Engineer: A glutamate sits on a strand at the edge of the target's sheet, with an arginine on the strand next door. That is our site on the Activator of Hsp90 ATPase homologue 1/2-like C-terminal domain-containing protein from Planctomycetota.

The target sequence: MIKKILVEDNIATPPNRLWLILTMPAEVRRWFGAGEVTFEPRLNGEVRFRWTSASTKGQIVLWAPPTIFAIQFTPGARVEFWCDPLETGTRLVISSTVEGNDPAQAAELLNTWSACLDRIKARADLPKG

The starting minibinder: SWRGTIELPADESDPELQRRMREAARRLREAAREFLRDRDGRIVIMEFEEGDRAVVALEVEAR

The two are predicted to dock like this:
């Protein structure tokens, strides 16, 4: 039974800029691969992701800019985003609990957050402006 | 690619199991970061329970 997955990478941008990329609703729409996104960037804020045949919703249950926020999906996983400052840039950690005992579901969840991390990293490499 | 694994006894009555798994994950992540040094790479962790053991498994996806 897989209980938790975590992906971590170094992002070449300061923590405050990474935080904006992670939490501004227009940015969330950009790095998340769904067709529609609701993201209210505050404690108890609503989060909803939709794609063609599925959707999920949740609530922000931890909010400490610019360091960490967490989403509790209902039903579902708790996902945490952690921004750890580096000498040059920021270490981004995305961790998620895993529901159920299906390794294929755990692998798909890992692929989902890895793809998000790829898009966040690519977005951060673009010049501001 | 680099891989690391830590296994712990998984006693359901142990209130400190989650703390020990977090520490194991921290230790593996530190080792992975030392392996990567300044290279670009991604650390992936899975934490799971299997029978009477809890497992933290880490893989580095370099470049």

How do they fit together?

Analyst: Everything I say about structure and binding comes from computed predictions, not experiments. The binder's second strand pairs backbone to backbone with the target's strand from Met1 to Glu8, the glutamate you mean. From the binder's helix, Arg29 and Arg33 form salt bridges with Glu8, and Arg33 also lies against the target's Arg91. Binder Asp40, Arg42 and Val44 reach a target helix that carries Leu110, Ser114, Leu117, Asp118 and Lys121.

Engineer: With that as the baseline, what does M46L+R63H do?

Analyst: It is predicted to strengthen binding and becomes the baseline. On the pairing strand, Met46 only grazes the target, whereas branched Leu46 settles against its Ile5. At the binder's tail, Arg63 has no lasting contact, but His63 hydrogen-bonds to the target's Asp9 and Lys121. Either substitution could be responsible.

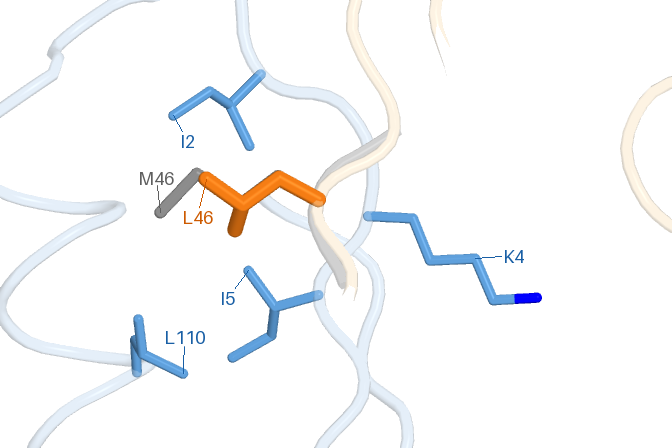
M46L near the target's Ile2, Lys4, Ile5 and Leu110, with the old side chain gray, the new one orange and target residues blue. Only one of the repeated predictions is pictured each time, with dashes for its possible hydrogen bonds; only those that persist from model to model count as bonds in the text.

Engineer: And A31I+I45V+F48Y?

Analyst: The predicted effect is positive, so all three are carried forward. Val45 keeps isoleucine's backbone bonding and packing with the target's Leu6, Tyr48 rests on its Ile2 as phenylalanine does, and helix position 31 stays out of contact. Binder Arg29 now also leans on Leu6, perhaps because the smaller valine leaves room.

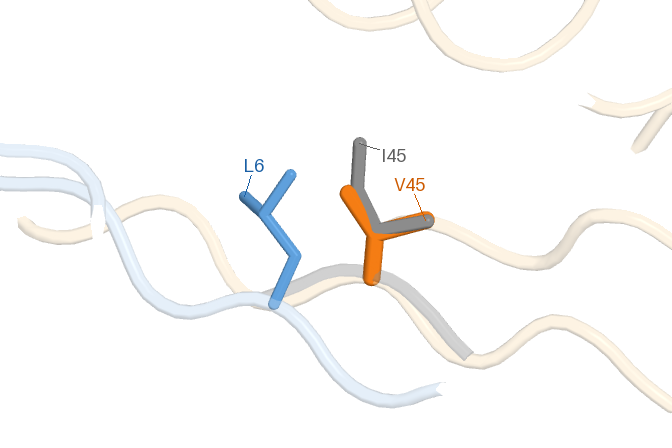
I45V beside the target's Leu6.

Engineer: What about I43R+E47D, both on the pairing strand?

Analyst: That is expected to reduce affinity sharply, and no reliable complex emerges. In the baseline, Ile43 pairs with the target's Glu8, and Glu47 with its Lys3 and Lys4. Aspartate is a poor strand former and arginine lacks isoleucine's strand-favoring branch, so either may unsettle the pairing.

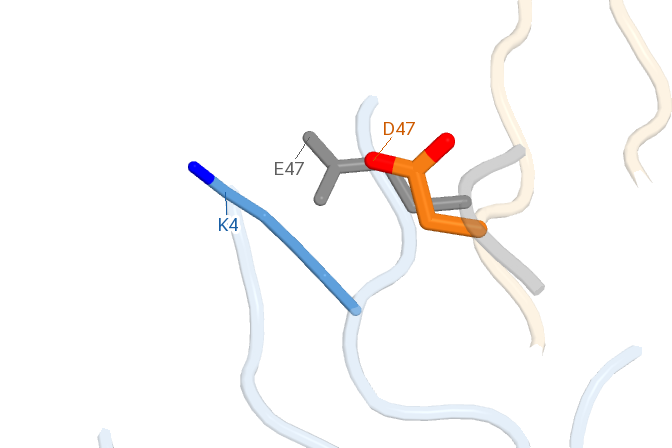
E47D beside the target's Lys4.

Engineer: How does R33K+R42Q+L46I fare?

Analyst: It is far less likely to bind, by the model. Lys33 keeps the charge but loses the target's Glu8. Arg42 forms salt bridges with the target's Asp9 and Asp118; neutral Gln42 offers only hydrogen bonds to Ser114 and Asp118, though it still lies on Leu117. Ile46 also lets go of the target's Ile5, so the blame can't be divided.

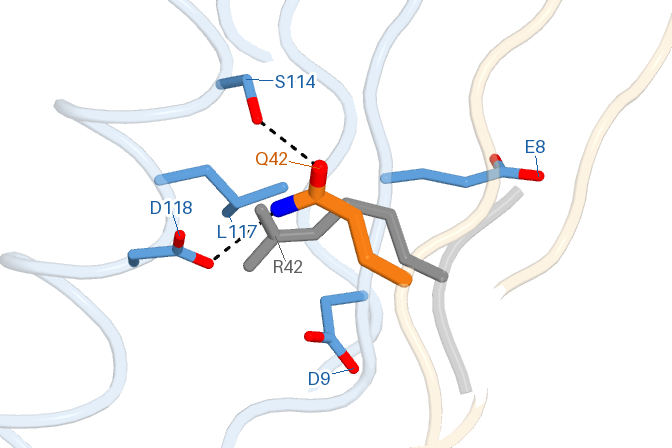
R42Q among the target's Glu8, Asp9, Ser114, Leu117 and Asp118.

Engineer: Take R29M+E49T.

Analyst: This candidate is predicted to weaken binding. Met29 merely brushes the target's Leu6 and Glu8, with no charge for a salt bridge. Thr49 keeps the backbone bond to the target's Met1 but stops packing on Lys3. Binder Asp40 also shifts from the target's Lys121 to its Asn10.

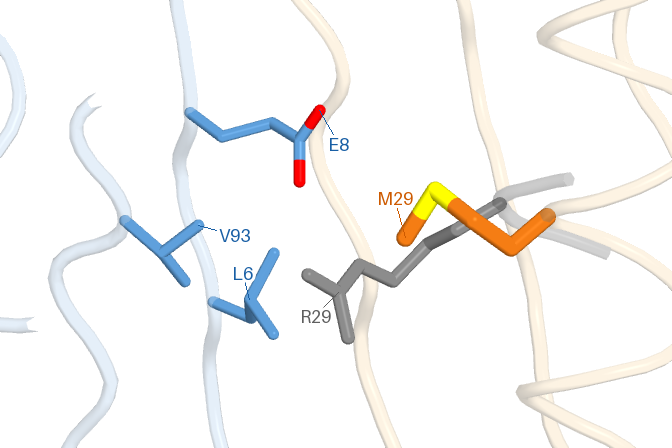
R29M near the target's Leu6, Glu8 and Val93.

Engineer: What happens with R33A+E49K?

Analyst: The predicted effect is strongly negative. Ala33 is too short to reach the target's Glu8 or Arg91. Lys49 loses the backbone bond to the target's Met1, possibly because its charge is unwelcome near Lys3. Binder Asp40 again gives up its salt bridge.

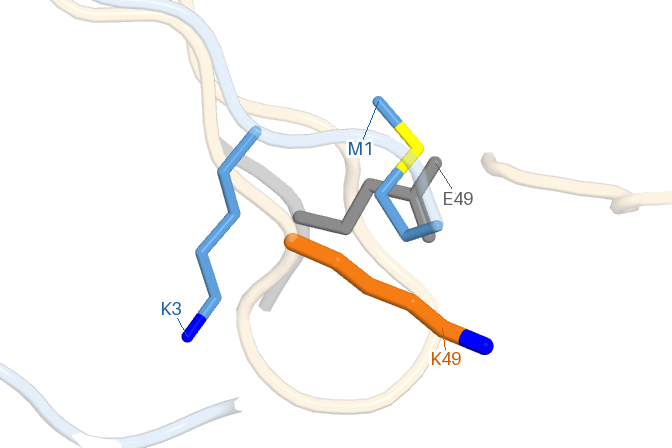
E49K near the target's Met1 and Lys3.

Engineer: And R29F+I43V+E49A?

Analyst: Binding is predicted to weaken greatly. Phe29 spreads over the target's Leu6, Glu8, Trp82, Arg91 and Val93, and binder Arg22 gains a salt bridge with the target's Glu80. Val43 and Ala49 preserve their predecessors' contacts. But position 29 no longer has a salt bridge to Glu8, and I infer that the extra packing doesn't replace it.

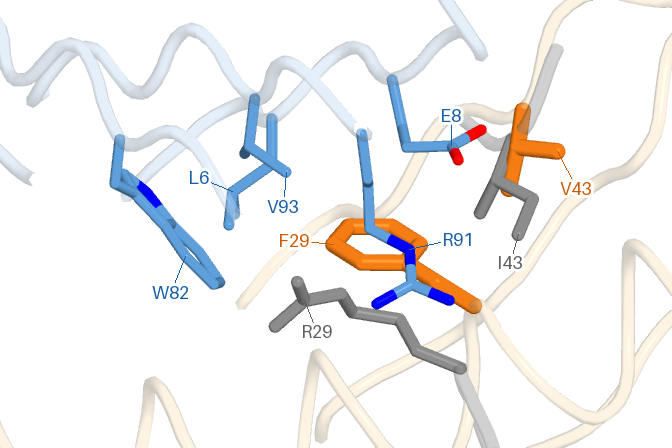
R29F+I43V with the target's Leu6, Glu8, Trp82, Arg91 and Val93.

Engineer: Where does R33W+E47I land?

Analyst: Far below the baseline in expected affinity. Trp33 covers the target's Glu8, Asp9, Asn10 and Arg91, but trades the Glu8 salt bridge for a hydrogen bond. Ile47 retains the pairing and packing while removing a negative charge beside the target's Lys4. Both lost charges may matter.

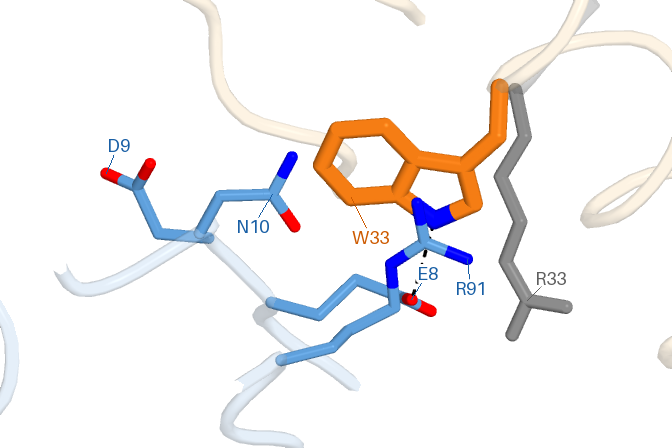
R33W against the target's Glu8, Asp9, Asn10 and Arg91.

Engineer: What does the model make of R42L+I43K?

Analyst: It finds binding much less likely and settles on no dependable arrangement. Leucine cannot make Arg42's salt bridges with the target's Asp9 and Asp118, and lysine replaces the branched side chain lying on its Glu8. Either could suffice.

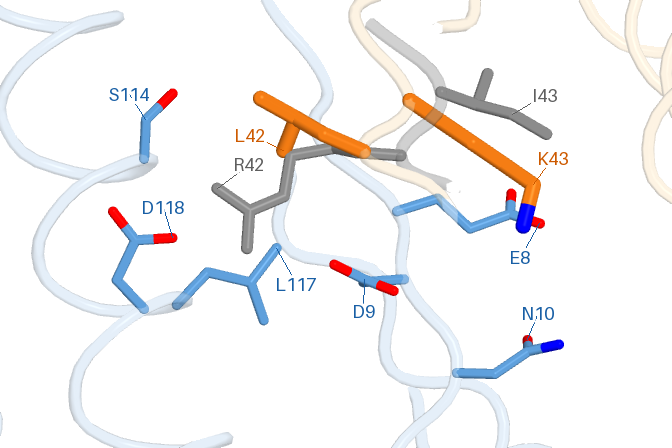
R42L+I43K laid onto the baseline's pose, near the target's Glu8, Asp9, Ser114, Leu117 and Asp118.

Engineer: How about R29F+G41T?

Analyst: It is expected to reduce affinity considerably. Phe29 again packs broadly, reaching the target's Trp82 and Val93, at the cost of the Glu8 salt bridge. At the start of the pairing strand, Gly41 skims the target's Glu8 to Asn10, while Thr41 holds no contact. Recurring in two such losses makes Phe29 a suspect, though it never appears alone.

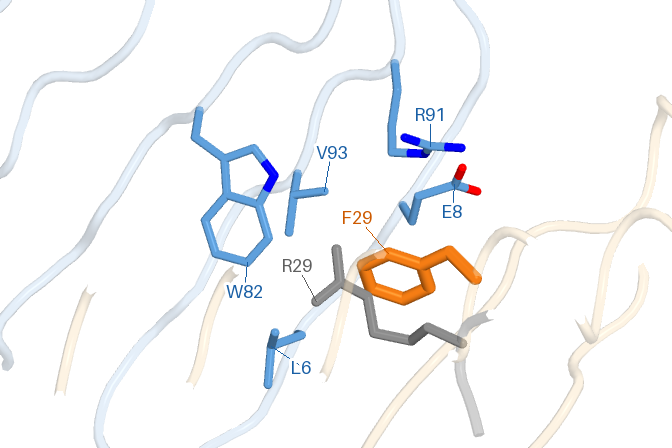
R29F near the target's Leu6, Glu8, Trp82, Arg91 and Val93.

Engineer: What comes of D40E+E47Y+E49Q?

Analyst: A large negative effect is predicted. Loop residue Glu40 keeps aspartate's salt bridge with the target's Lys121. Tyr47 still pairs with the target's Lys4 but loses the backbone bond to Lys3, and Gln49 hardly reaches Met1. This end of the pairing seems to fray, perhaps for want of acids facing those lysines.

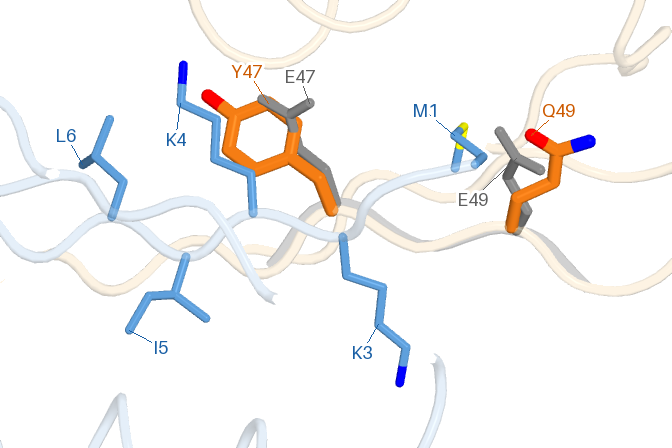
E47Y+E49Q along the target's strand, including Met1, Lys3 and Lys4.

Engineer: And R42N+E47W+E49Y?

Analyst: It is predicted to weaken binding severely, leaving no trustworthy placement. Short, neutral Asn42 cannot form salt bridges with the target's aspartates, and bulky aromatics replace both glutamates near its Lys3 and Lys4. Charge complementarity is probably lost at both ends of the strand.

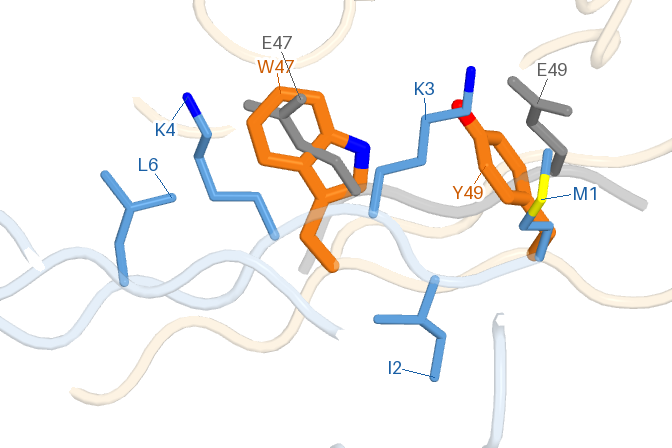
E47W+E49Y near the target's Met1, Lys3 and Lys4.

Engineer: Y48F+H63R restores two starting residues. What follows?

Analyst: Predicted binding is essentially unchanged, and the baseline stays. Phe48 lies on the target's Ile2 just as tyrosine does, while Arg63 drops histidine's hydrogen bonds to its Asp9 and Lys121. Those bonds and the tyrosine hydroxyl look dispensable, which hints that Leu46 matters more in the first candidate.

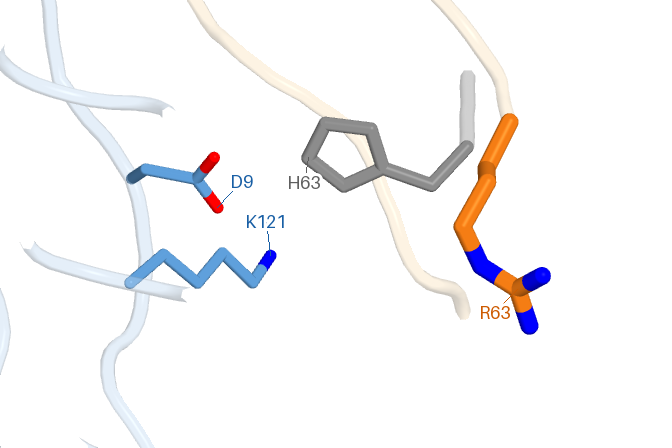
H63R near the target's Asp9 and Lys121.

Engineer: What of R33E+E47D+Y48H?

Analyst: The candidate is far less likely to bind, by the model, which cannot place it with confidence. Glu33 would put like charge beside the target's Glu8, Asp47 may disturb the strand, and His48 offers a more polar ring to the target's Ile2. All are plausible causes.

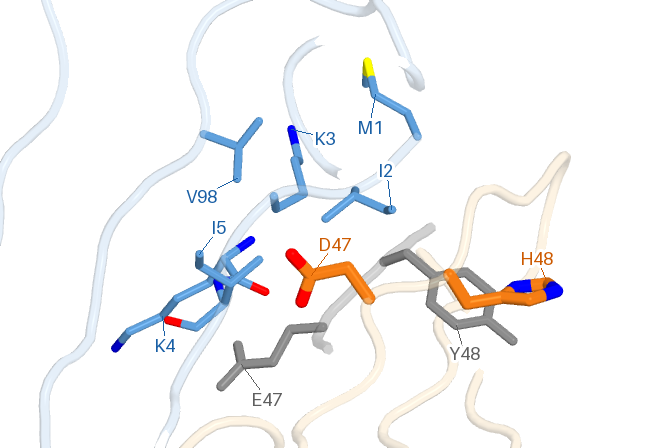
E47D+Y48H laid onto the baseline's pose, beside the target's Met1 to Ile5 and Val98.

Engineer: How does F35Y+A62L compare?

Analyst: It is expected to enhance affinity and takes over as the baseline. Neither position 35 in the helix nor 62 in the third strand holds a contact with the target, before or after. The contacts don't explain this result; an effect on the binder's own fold is only a guess.

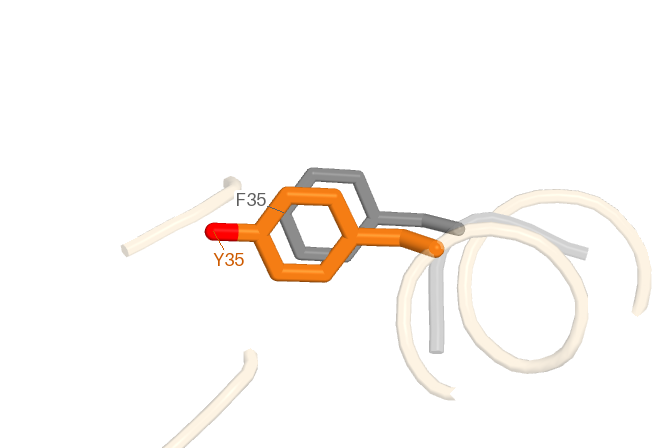
F35Y, with no target residue close enough to be drawn.

Engineer: And V44I+V55I?

Analyst: The predicted effect is neutral, so neither is kept. Ile44 sits against the target's Leu110 as valine does, and position 55 in the third strand stays off the interface. Either branched hydrophobic residue appears to suit that leucine.

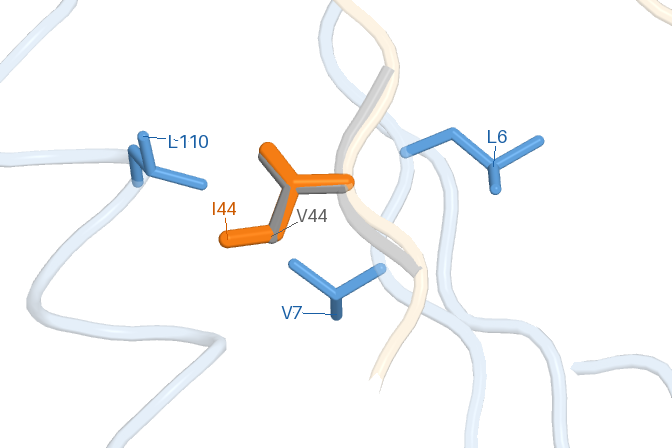
V44I near the target's Leu6, Val7 and Leu110.

Engineer: What does I43K+Y48F give?

Analyst: A steep fall in expected affinity, with no credible bound position. Phe48 is tolerated in an earlier candidate, which points to Lys43. A positive charge sounds attractive beside the target's Glu8, but Arg29 and Arg33 already serve that acid. Lysine may repel them or support the strand less well than isoleucine.

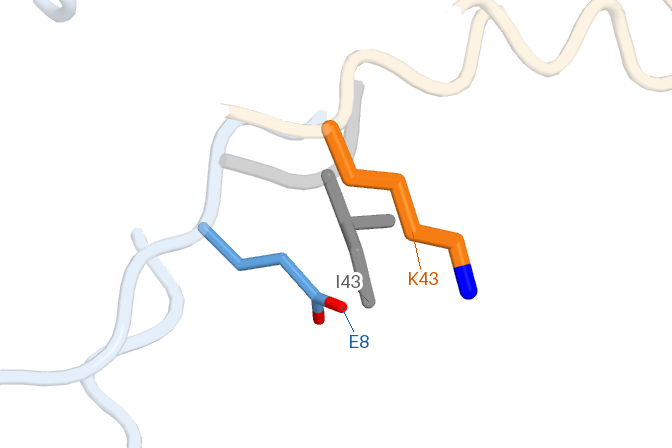
I43K beside the target's Glu8.

Engineer: How about R42K+I43V+H63Y?

Analyst: It is predicted to weaken binding. Lys42 keeps the salt bridge with the target's Asp118 and a hydrogen bond to Ser114, but loses Asp9 and Leu117; arginine's broad, forked tip seems better at spanning two acids. Val43 pairs with the target's Glu8 without packing on it here. Tyr63 keeps a hydrogen bond to Asp9 and only leans on the target's Lys121.

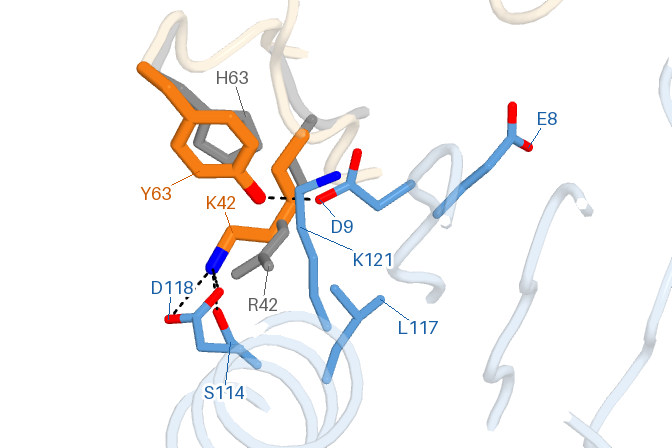
R42K+H63Y among the target's Asp9, Ser114, Leu117, Asp118 and Lys121.

Engineer: And R29S+R33E?

Analyst: The predicted effect is heavily negative. Ser29 manages a hydrogen bond to the target's Glu8 but leaves Leu6. Glu33 gains a salt bridge with the target's Arg91, yet sits close to Glu8 with the same charge. Both bridges to Glu8 are gone, and pairing with Arg91 apparently cannot compensate.

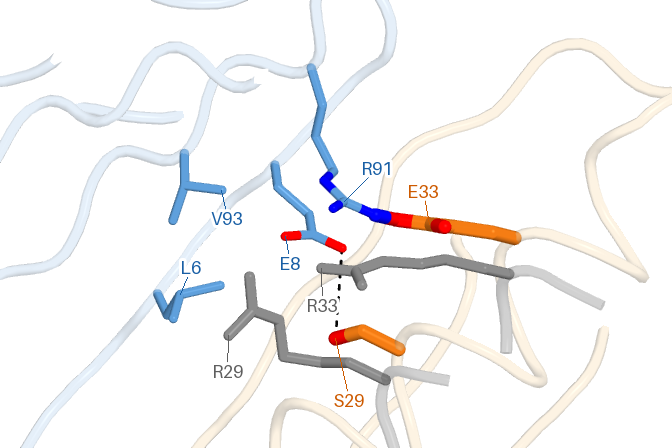
R29S+R33E near the target's Leu6, Glu8, Arg91 and Val93.

Engineer: Which design comes out best overall?

Analyst: The baseline carrying A31I+F35Y+I45V+M46L+F48Y+A62L+R63H. It is predicted to bind far more strongly than the start, and its modelled interface is confident.

Its sequence: SWRGTIELPADESDPELQRRMREAARRLREIAREYLRDRDGRIVVLEYEEGDRAVVALEVELH

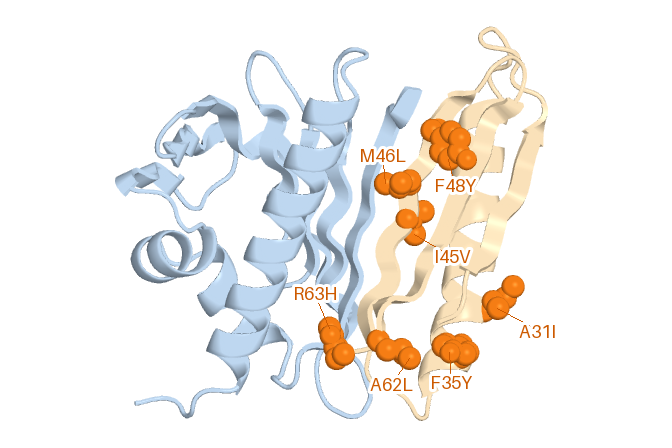
The final complex, with the target pale blue, the binder pale orange and side chains that differ from the start as orange spheres.

Engineer: So what does this target want from a binder?

Analyst: The predictions favor an unbroken strand pairing along the target's Met1 to Glu8, with charges matched around it. Substitutions always come in groups here, so each preference is an inference. Keep arginines at binder positions 29 and 33 for the target's Glu8, and at 42 to span its Asp9 and Asp118. Keep glutamates at 47 and 49, near the target's Lys3 and Lys4.

Among those charges, the model prefers hydrophobic side chains on the binder's strand: isoleucine at 43 against the target's Glu8, valine or isoleucine at 44 on Leu110, valine at 45 on Leu6, leucine at 46 on Ile5, and tyrosine or phenylalanine at 48 on Ile2. Position 63 seems more forgiving.

The predictions argue against lysine or arginine at 43, aspartate at 47 and an acid at 33, and against trading any of the three interface arginines for a bulky neutral side chain, however much more of the target it covers.